Antibody Fv variants against the coatomer alpha subunit

The target is the eukaryotic coatomer alpha subunit, or a portion of it: RKQSPASKSGLSFHPKRPWILTSLHNGVIQLWDYRMCTLIDKFDEHDGPVRGIDFHKQQPLFVSGGDDYKIKVWNYKLRRCLFTLLGHLDYIRTTFFHHEYPWILSASDDQTIRVWNWQSRTCVL

The starting Fv, with its heavy chain (HC) and light chain (LC) each numbered sequentially: VH: QVQLVQSGAEVKKPGSSVKVSCKASGGTLRRSVISWVRQAPGQGLEWIGGIIFEDGTTNYNAKFQGRVTITVDKSTTTAYMELSSLRSEDTAVYFCARGFPGAKPSALLVWGQGTTVTVSS VL: DIQMTQSPSSLSASVGDRVTITCKASQSIKNKLAWYQQKPGKAPKFLIYAIDQLFSGVPDRFSGSGSGTDFTLTISSLQPEDFATYFCQQLYEYPLTFGQGTKLEIK

Backbone model:
């Protein structure tokens, strides 16, 4: 599915709550309640646009990947970045959690696709 | 893959100039910073300066007293470092390296193979 | 200019040893520190960003710690491929100075 590149870089819906994650052009990630139309929180640690965003289906986590070559794993209940995964050498175009395994998949303009184990914080592939 | 390939070794006389090239390939170069670092024989690493590929903004180590010029050619994805008024103590291996994007200082992720510059009478 | 002082300048160790290399900045650099490994005749290789964030492919026997002015690189169980020279670099302000290096040799 292709999205317009206008005002948003990445987007993900929470599996249960009426929540959406979206990113701004400056790399700020916003968590919104879309029924109440309220900003719940924001996460501002990327140094550039964030194109990959995905909620974990069970854990209170989301993953982000940006033009700063960094993948970040966040806990939105604790309201902080837990850790950063480094290895990509160019813009990160997408990041998402595997539906079963403790993996993050990422694709980058460095012409690689990587698989990360987010429990061990290592690149598996 | 993402690579930096540098020009070949140079032998120069004192007082002359040298221009080392650094061709970048693989990935997007937008907002990329190319830095230059040298290493004299048996010595440590010395940061020379860097350039933002997209807009040509430079930052130099004042030690080189205006003797260094770093430039880019976007059409060939190549950065250049020119060092003038060469002295024997400029004998070193010169590396180019690419860091995280943006104008702020960053670690050097990808390194070229190095270019040996020898300055002798 | 911020000076980066590494200790020791050289170190002899055996495979399996735990090795610690220190890096001291002449002023606070917060967490703006990187570590590199360099083998003879080769370009440096990036190891660690922001004190303790390992780059992909760096073995987990490498770790970093410290804050402010005092930083440490540790190799928990030395392997044959770890014999090299190690450099720290401050990323707080220009010029982006390196430590003088620590050469790690086989005993």
């Amino acid at each position: 599915r292709k999205q317009s590149p206008a005002s948003k870089s990445g987007l993900s819906f929470h599996p249960k709550r009426p929540w959406i994650l979206t990113s701004l052009h400056n790399g700020v990630i916003q968590l919104w309640d879309y029924r109440m139309c309220t900003l719940i929180d924001k996460f501002d640690e990327h140094d550039g646009p964030v194109r990959g965003i995905d909620f974990h289906k069970q854990q209170p986590l989301f993953v982000s990947g940006g033009d700063d070559y960094k993948i970040k794993v966040w806990n939105y209940k604790l309201r902080r970045c837990l850790f950063t995964l480094l290895g990509h050498l160019d813009y990160i175009r997408t990041t998402f959690f595997h539906h079963e395994y403790p993996w993050i998949l990422s694709a980058s303009d460095d012409q690689t696709i990587r698989v990360w184990n987010w429990q061990s914080r290592t690149c598996v592939l | 893959q993402v690579q930096l390939v540098q020009s070949g070794a140079e032998v120069k006389k004192p007082g002359s100039s040298v221009k080392v090239s650094c061709k970048a390939s693989g990935g997007t170069l937008r907002r990329s910073v190319i830095s230059w670092v040298r290493q004299a024989p048996g010595q440590g690493l010395e940061w020379i300066g860097g350039i933002i590929f997209e807009d040509g903004t430079t930052n130099y180590n004042a030690k080189f007293q205006g003797r260094v010029t770093i430039t880019v050619d976007k059409s060939t994805t190549t950065a250049y470092m020119e060092l003038s008024s060469l002295r024997s103590e400029d004998t070193a291996v010169y590396f180019c390296a690419r860091g995280f994007p943006g104008a702020k200082p960053s670690a050097l992720l990808v390194w070229g193979q190095g270019t040996t510059v020898t300055v002798s009478s | 200019d911020i000076q980066m002082t590494q200790s020791p300048s050289s170190l002899s160790a055996s495979v399996g040893d735990r090795v610690t290399i220190t890096c001291k900045a002449s002023q606070s650099i917060k967490n703006k520190l990187a570590w590199y490994q360099q083998k003879p005749g080769k370009a440096p290789k990036f190891l660690i960003y922001a004190i303790d964030q390992l780059f992909s492919g760096v073995p987990d026997r490498f770790s970093g710690s410290g804050s402010g002015t005092d930083f440490t690189l540790t190799i928990s169980s030395l392997q044959p491929e770890d014999f090299a020279t190690y450099f720290c670099q401050q990323l707080y302000e220009y010029p982006l100075t390196f430590g003088q290096g620590t050469k790690l040799e086989i005993k």

All structures here are computed, and every effect on binding is a judgment drawn from a predicted interface, with nothing measured.

The first variant, HC R98L, is expected to be a far weaker binder than the starting design. HC R98, at the base of CDR-H3, hydrogen-bonds to the backbone of target L89. A leucine side chain cannot make that bond, which may explain the loss, although the variant's placement is too uncertain to show what it does instead.

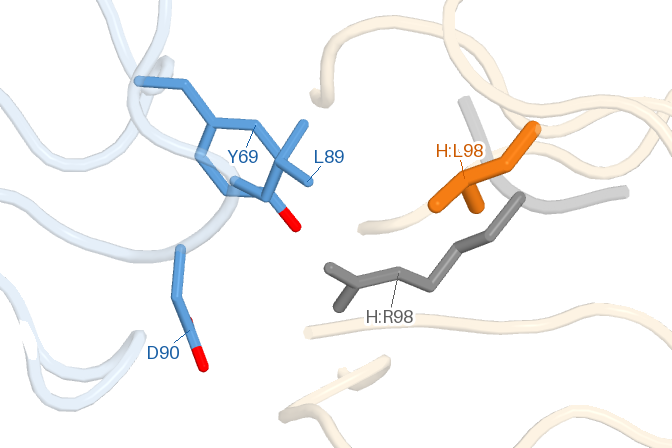
HC R98L near target Y69, L89 and D90, with the old side chain in gray, the new one in orange and target residues in blue. In every panel, a dashed line is a polar contact in that particular model; the description keeps to bonds found in a majority of the models.

LC F55E, in CDR-L2, comes out far behind the starting design in the prediction. The phenylalanine rests against target L86 and G87, whereas the glutamate variant has no reliable modelled position. Putting a charge against this nonpolar patch is probably costly.

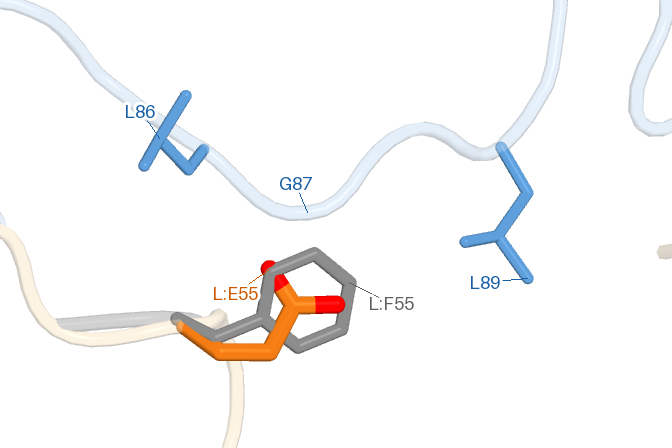
LC F55E laid onto the earlier design's pose, with target L86, G87 and L89.

HC F100L, in CDR-H3, is expected to reduce affinity. The phenylalanine spans target Y69, K70 and L86, but leucine reaches only Y69. Nearby, HC R98 gains contact with target Y69 as HC L109 loses it, and LC F46 meets target L86. These adjustments apparently do not make up for the broad ring.

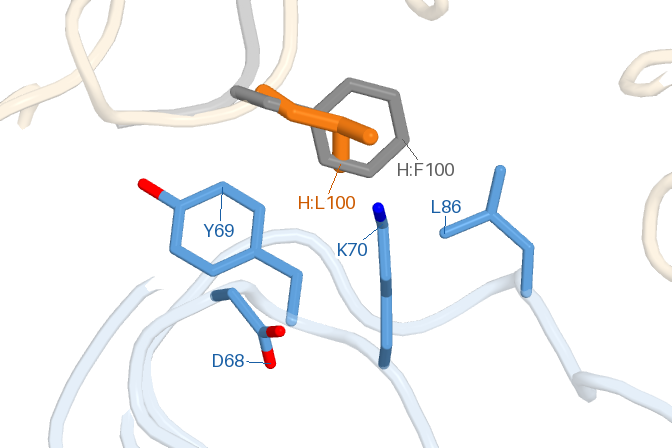
HC F100L with target D68, Y69, K70 and L86.

With HC F100H, predicted affinity is much lower than for the starting design. No dependable complex emerges to show whether the contacts with target Y69, K70 and L86 survive. Since the more polar histidine fares worse than leucine, hydrophobicity seems to matter more here than simply having a ring.

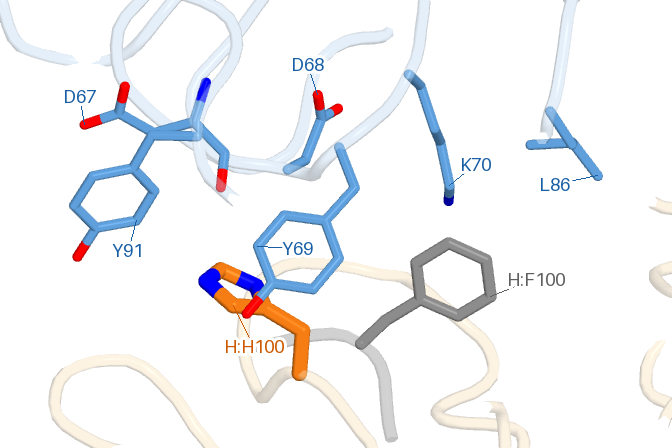
HC F100H laid onto the earlier design's pose, near target Y69, K70 and L86.

HC R31K, in CDR-H1, leaves predicted affinity about the same. The arginine's hydrogen bond to the backbone of target D47 gives way to a glancing lysine contact with target Y91, while HC R30 gains salt bridges to target D90 and D109. Loss and gain may cancel, and the starting design remains the running best.

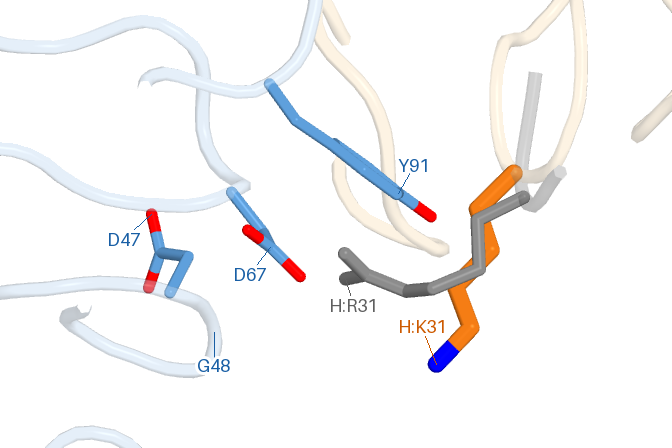
HC R31K with target D47, G48, D67 and Y91.

The pair HC R31Y and HC R98H is computed to be strongly unfavorable. It removes the arginines that bond to the backbones of target D47 and L89, and the resulting Fv cannot be placed with confidence. The earlier leucine result makes HC 98 a suspect, but the two edits are not separated.

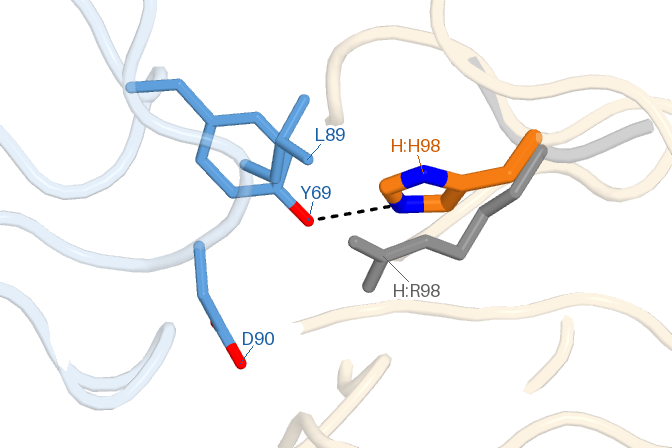
HC R98H with target Y69, L89 and D90.

HC G102F with HC A103D, both in CDR-H3, comes out ahead in the prediction. Neither original residue holds a steady contact with the target. The new phenylalanine lies against target D47, G48, D67 and D68, and the aspartate forms a salt bridge with target K70, though it also sits near the like charge of D47. Added surface coverage and charge pairing could each contribute. Both edits are carried into the new running best.

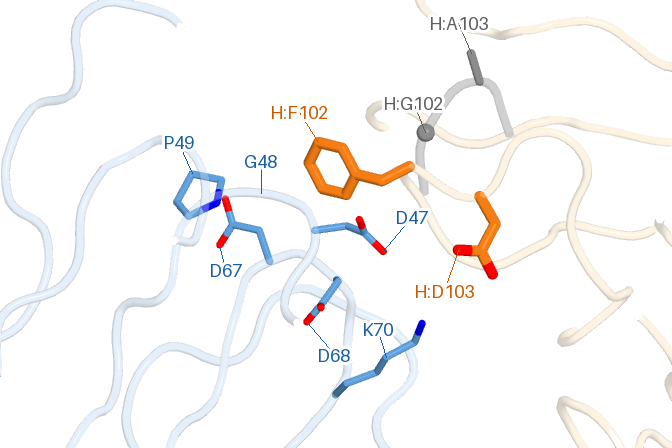
HC G102F and HC A103D with target D47, G48, D67, D68 and K70.

LC Q53I, in CDR-L2, is expected to enhance affinity further. Glutamine only grazes target T84 and L86, while isoleucine settles against L86. A nonpolar partner likely suits that leucine well enough to outweigh the contact lost between HC F100 and target K70. The edit joins the running best.

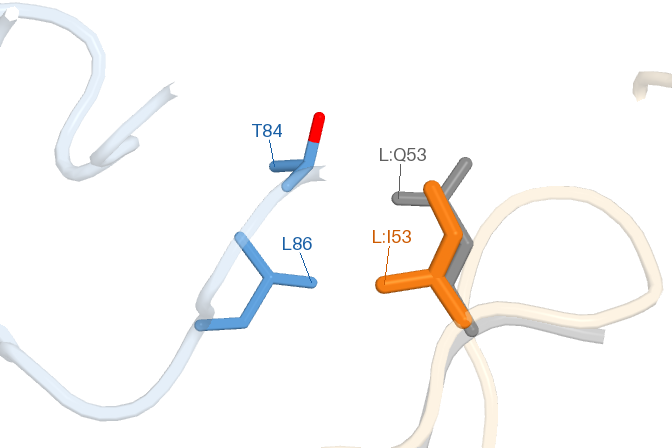
LC Q53I with target T84 and L86.

Combining HC R30L and HC R98V is expected to reduce affinity sharply. In the running best, HC R30 in CDR-H1 brushes target Y91, and HC R98 hydrogen-bonds to both target Y69 and the L89 backbone. Neither replacement keeps a steady contact. HC V2 and V110 also lose target L89, and V2 loses target D110, despite new contacts from HC Q1 to target L89 and HC T28 to target Y69. The disruption thus appears to spread, though it cannot be assigned to one edit.

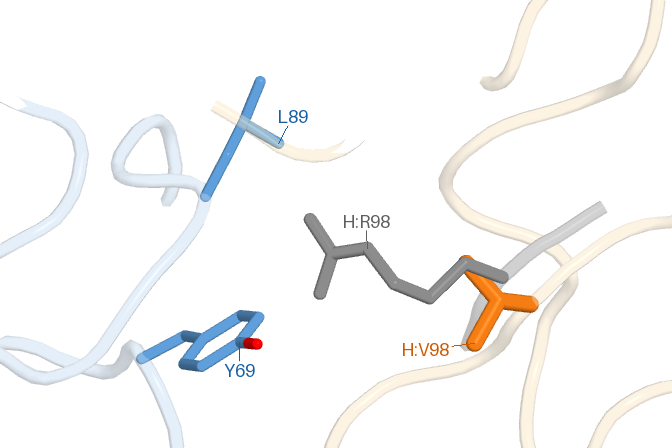
HC R98V with target Y69 and L89.

HC R98M with HC F102R falls far behind the running best in the prediction. Methionine gives up the bonds to target Y69 and L89 and finds no lasting contact. Arginine at HC 102 keeps target D47 and G48 but loses D67 and D68, forming no salt bridge despite the acidic surroundings. HC V2 also leaves target D110. Either edit, or both, could be responsible.

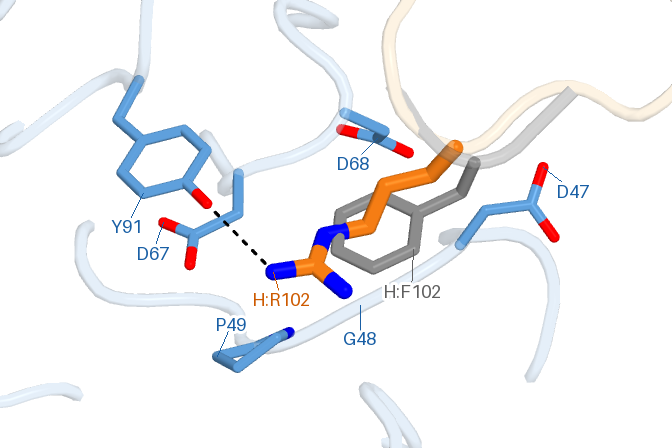
HC F102R with target D47, G48, D67 and D68.

HC D103E is computed to be favorable. In the running best, the aspartate remains near target D47 but no longer pairs with target K70. Glutamate makes that salt bridge, and HC F100 regains its own contact with K70. The extra methylene probably gives the acid better reach to the lysine, even though D47 is still close. This edit is carried forward.

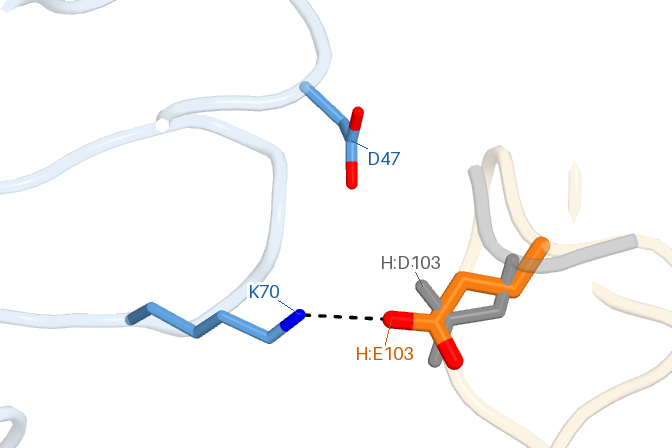
HC D103E with target D47 and K70.

The variant carrying HC G27R and HC F100N is expected to be a much weaker binder than the running best. In CDR-H1, HC 27 trades faint contacts with target D90 and D109 for a faint one with Q111. The asparagine touches target D68 and Y69 and bonds to the D68 backbone, but abandons K70 and L86. HC T28 loses its bonds to target D90, and HC P101 loses target D68. HC R31 now engages target D90 and Y91, close to the like charge of R93. The result fits a hydrophobic preference at HC 100 without isolating it.

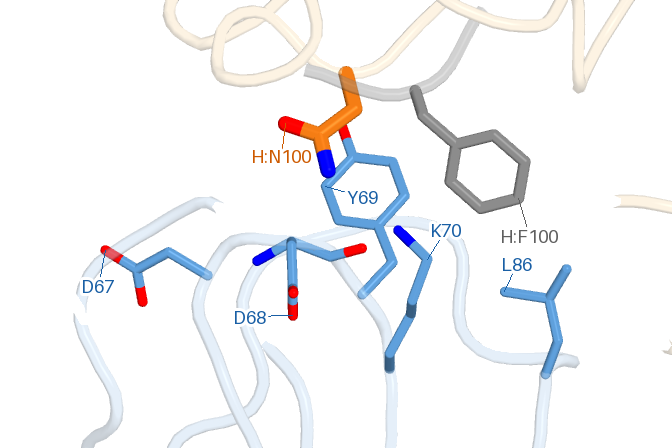
HC F100N with target D68, Y69, K70 and L86.

Predicted affinity is far lower with HC F102P. The ring that covers target D47, G48, D67 and D68 is gone, and the model gives no trustworthy arrangement in its place. Proline offers less surface and restricts the backbone, so lost contact and a distorted loop are both plausible causes.

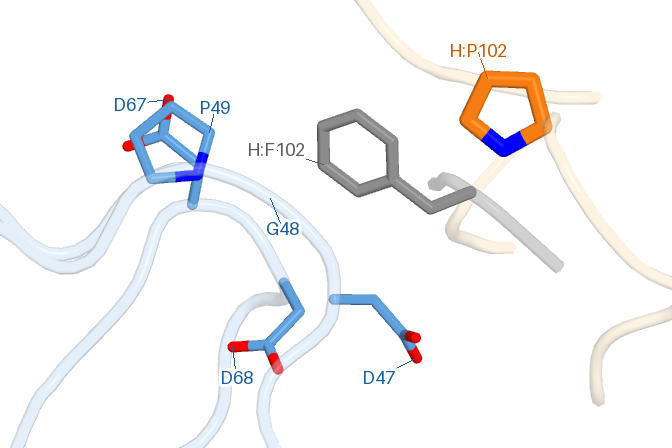
HC F102P laid onto the earlier design's pose, with target D47, G48, D67 and D68.

HC E103L is computed to be highly unfavorable. Leucine still touches target K70 and removes the like charge near target D47, but it cannot form the salt bridge. HC T28 loses its bonds to target D90 and HC V2 leaves target L89, while HC R31 picks up target Y69, D90 and Y91. Pairing with K70 appears to be worth more than relieving the repulsion.

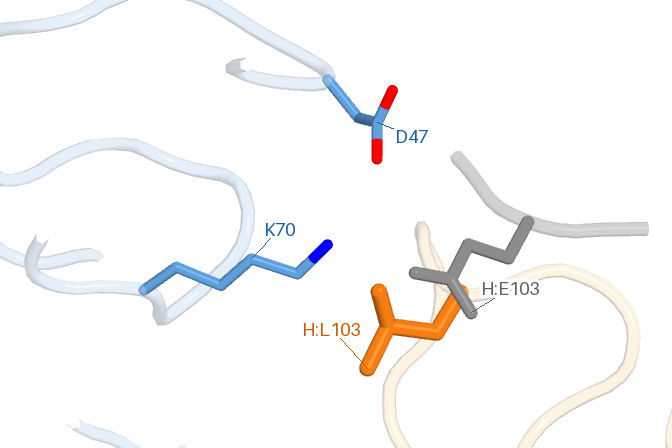
HC E103L with target D47 and K70.

HC R98L, now made on the current running best, comes out behind in the prediction. Arginine lies against target Y69 and hydrogen-bonds to it and to the L89 backbone, whereas leucine only skims L89. The penalty is milder than in the starting design, perhaps because the added contacts elsewhere help hold the Fv in place.

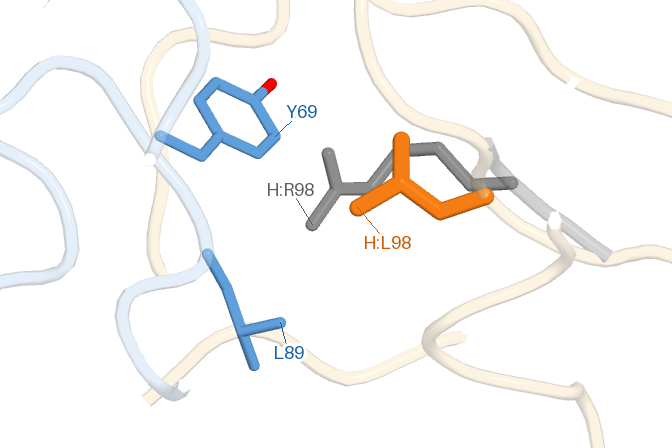
HC R98L with target Y69 and L89.

HC P101F, in CDR-H3, is expected to reduce affinity greatly. Proline fits against target D68 and Y69, yet the larger phenylalanine hardly reaches Y69. As with HC E103L, HC T28 loses target D90, HC V2 loses target L89, and HC R31 gains target Y69, D90 and Y91. Proline may set a loop shape that the bulky ring cannot preserve.

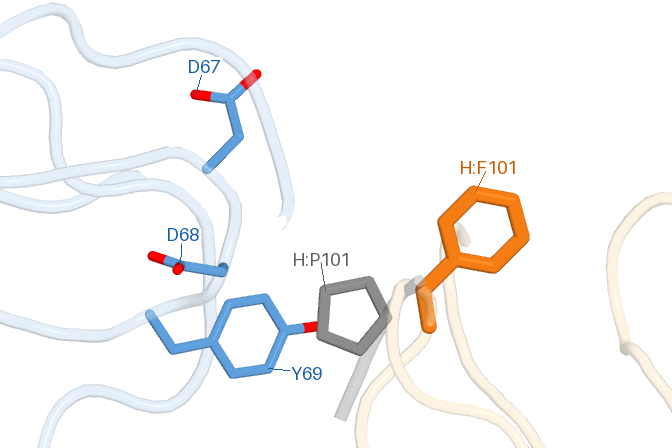
HC P101F with target D67, D68 and Y69.

The best design overall carries HC G102F, HC A103E and LC Q53I. Its interface is modelled with confidence, and its predicted affinity is far higher than that of the starting design.

Its sequence is: VH: QVQLVQSGAEVKKPGSSVKVSCKASGGTLRRSVISWVRQAPGQGLEWIGGIIFEDGTTNYNAKFQGRVTITVDKSTTTAYMELSSLRSEDTAVYFCARGFPFEKPSALLVWGQGTTVTVSS VL: DIQMTQSPSSLSASVGDRVTITCKASQSIKNKLAWYQQKPGKAPKFLIYAIDILFSGVPDRFSGSGSGTDFTLTISSLQPEDFATYFCQQLYEYPLTFGQGTKLEIK

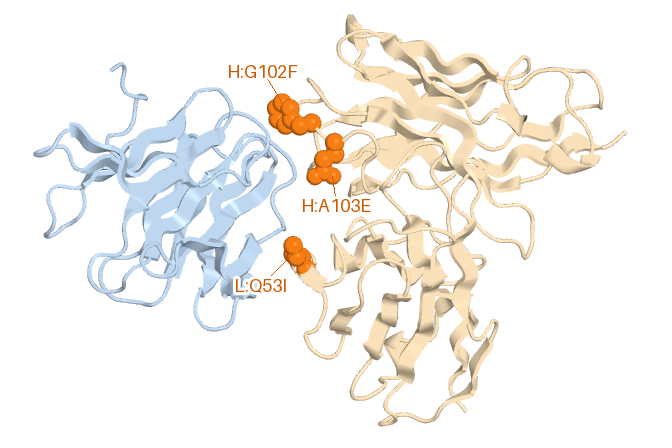
The whole final complex, with the target in pale blue, the binder in pale orange and side chains that differ from the start as orange spheres.

The predictions favor an interface centered on CDR-H3. They call for arginine at HC 98 to bond with target Y69 and the L89 backbone, a broad hydrophobic ring at HC 100 across target Y69, K70 and L86, and proline at HC 101 against target D68 and Y69. Phenylalanine is preferred at HC 102, over target D47, G48, D67 and D68, and glutamate at HC 103, where it reaches target K70.

On the light chain, they favor nonpolar side chains at LC 53 and 55 around target L86. Other modelled supports are untested by edits: HC V2, L109 and V110 around target L89, HC T28 at target D90, LC Y49 at target K70 and L86, and LC S56 at target L86, R114 and W116. HC 31 accepts either arginine or lysine.

The predictions argue against replacing HC R98, using a smaller or polar residue at HC 100, adding bulk at HC 101, putting proline at HC 102, exchanging the acid at HC 103 for a nonpolar side chain, or placing an acid at LC 55.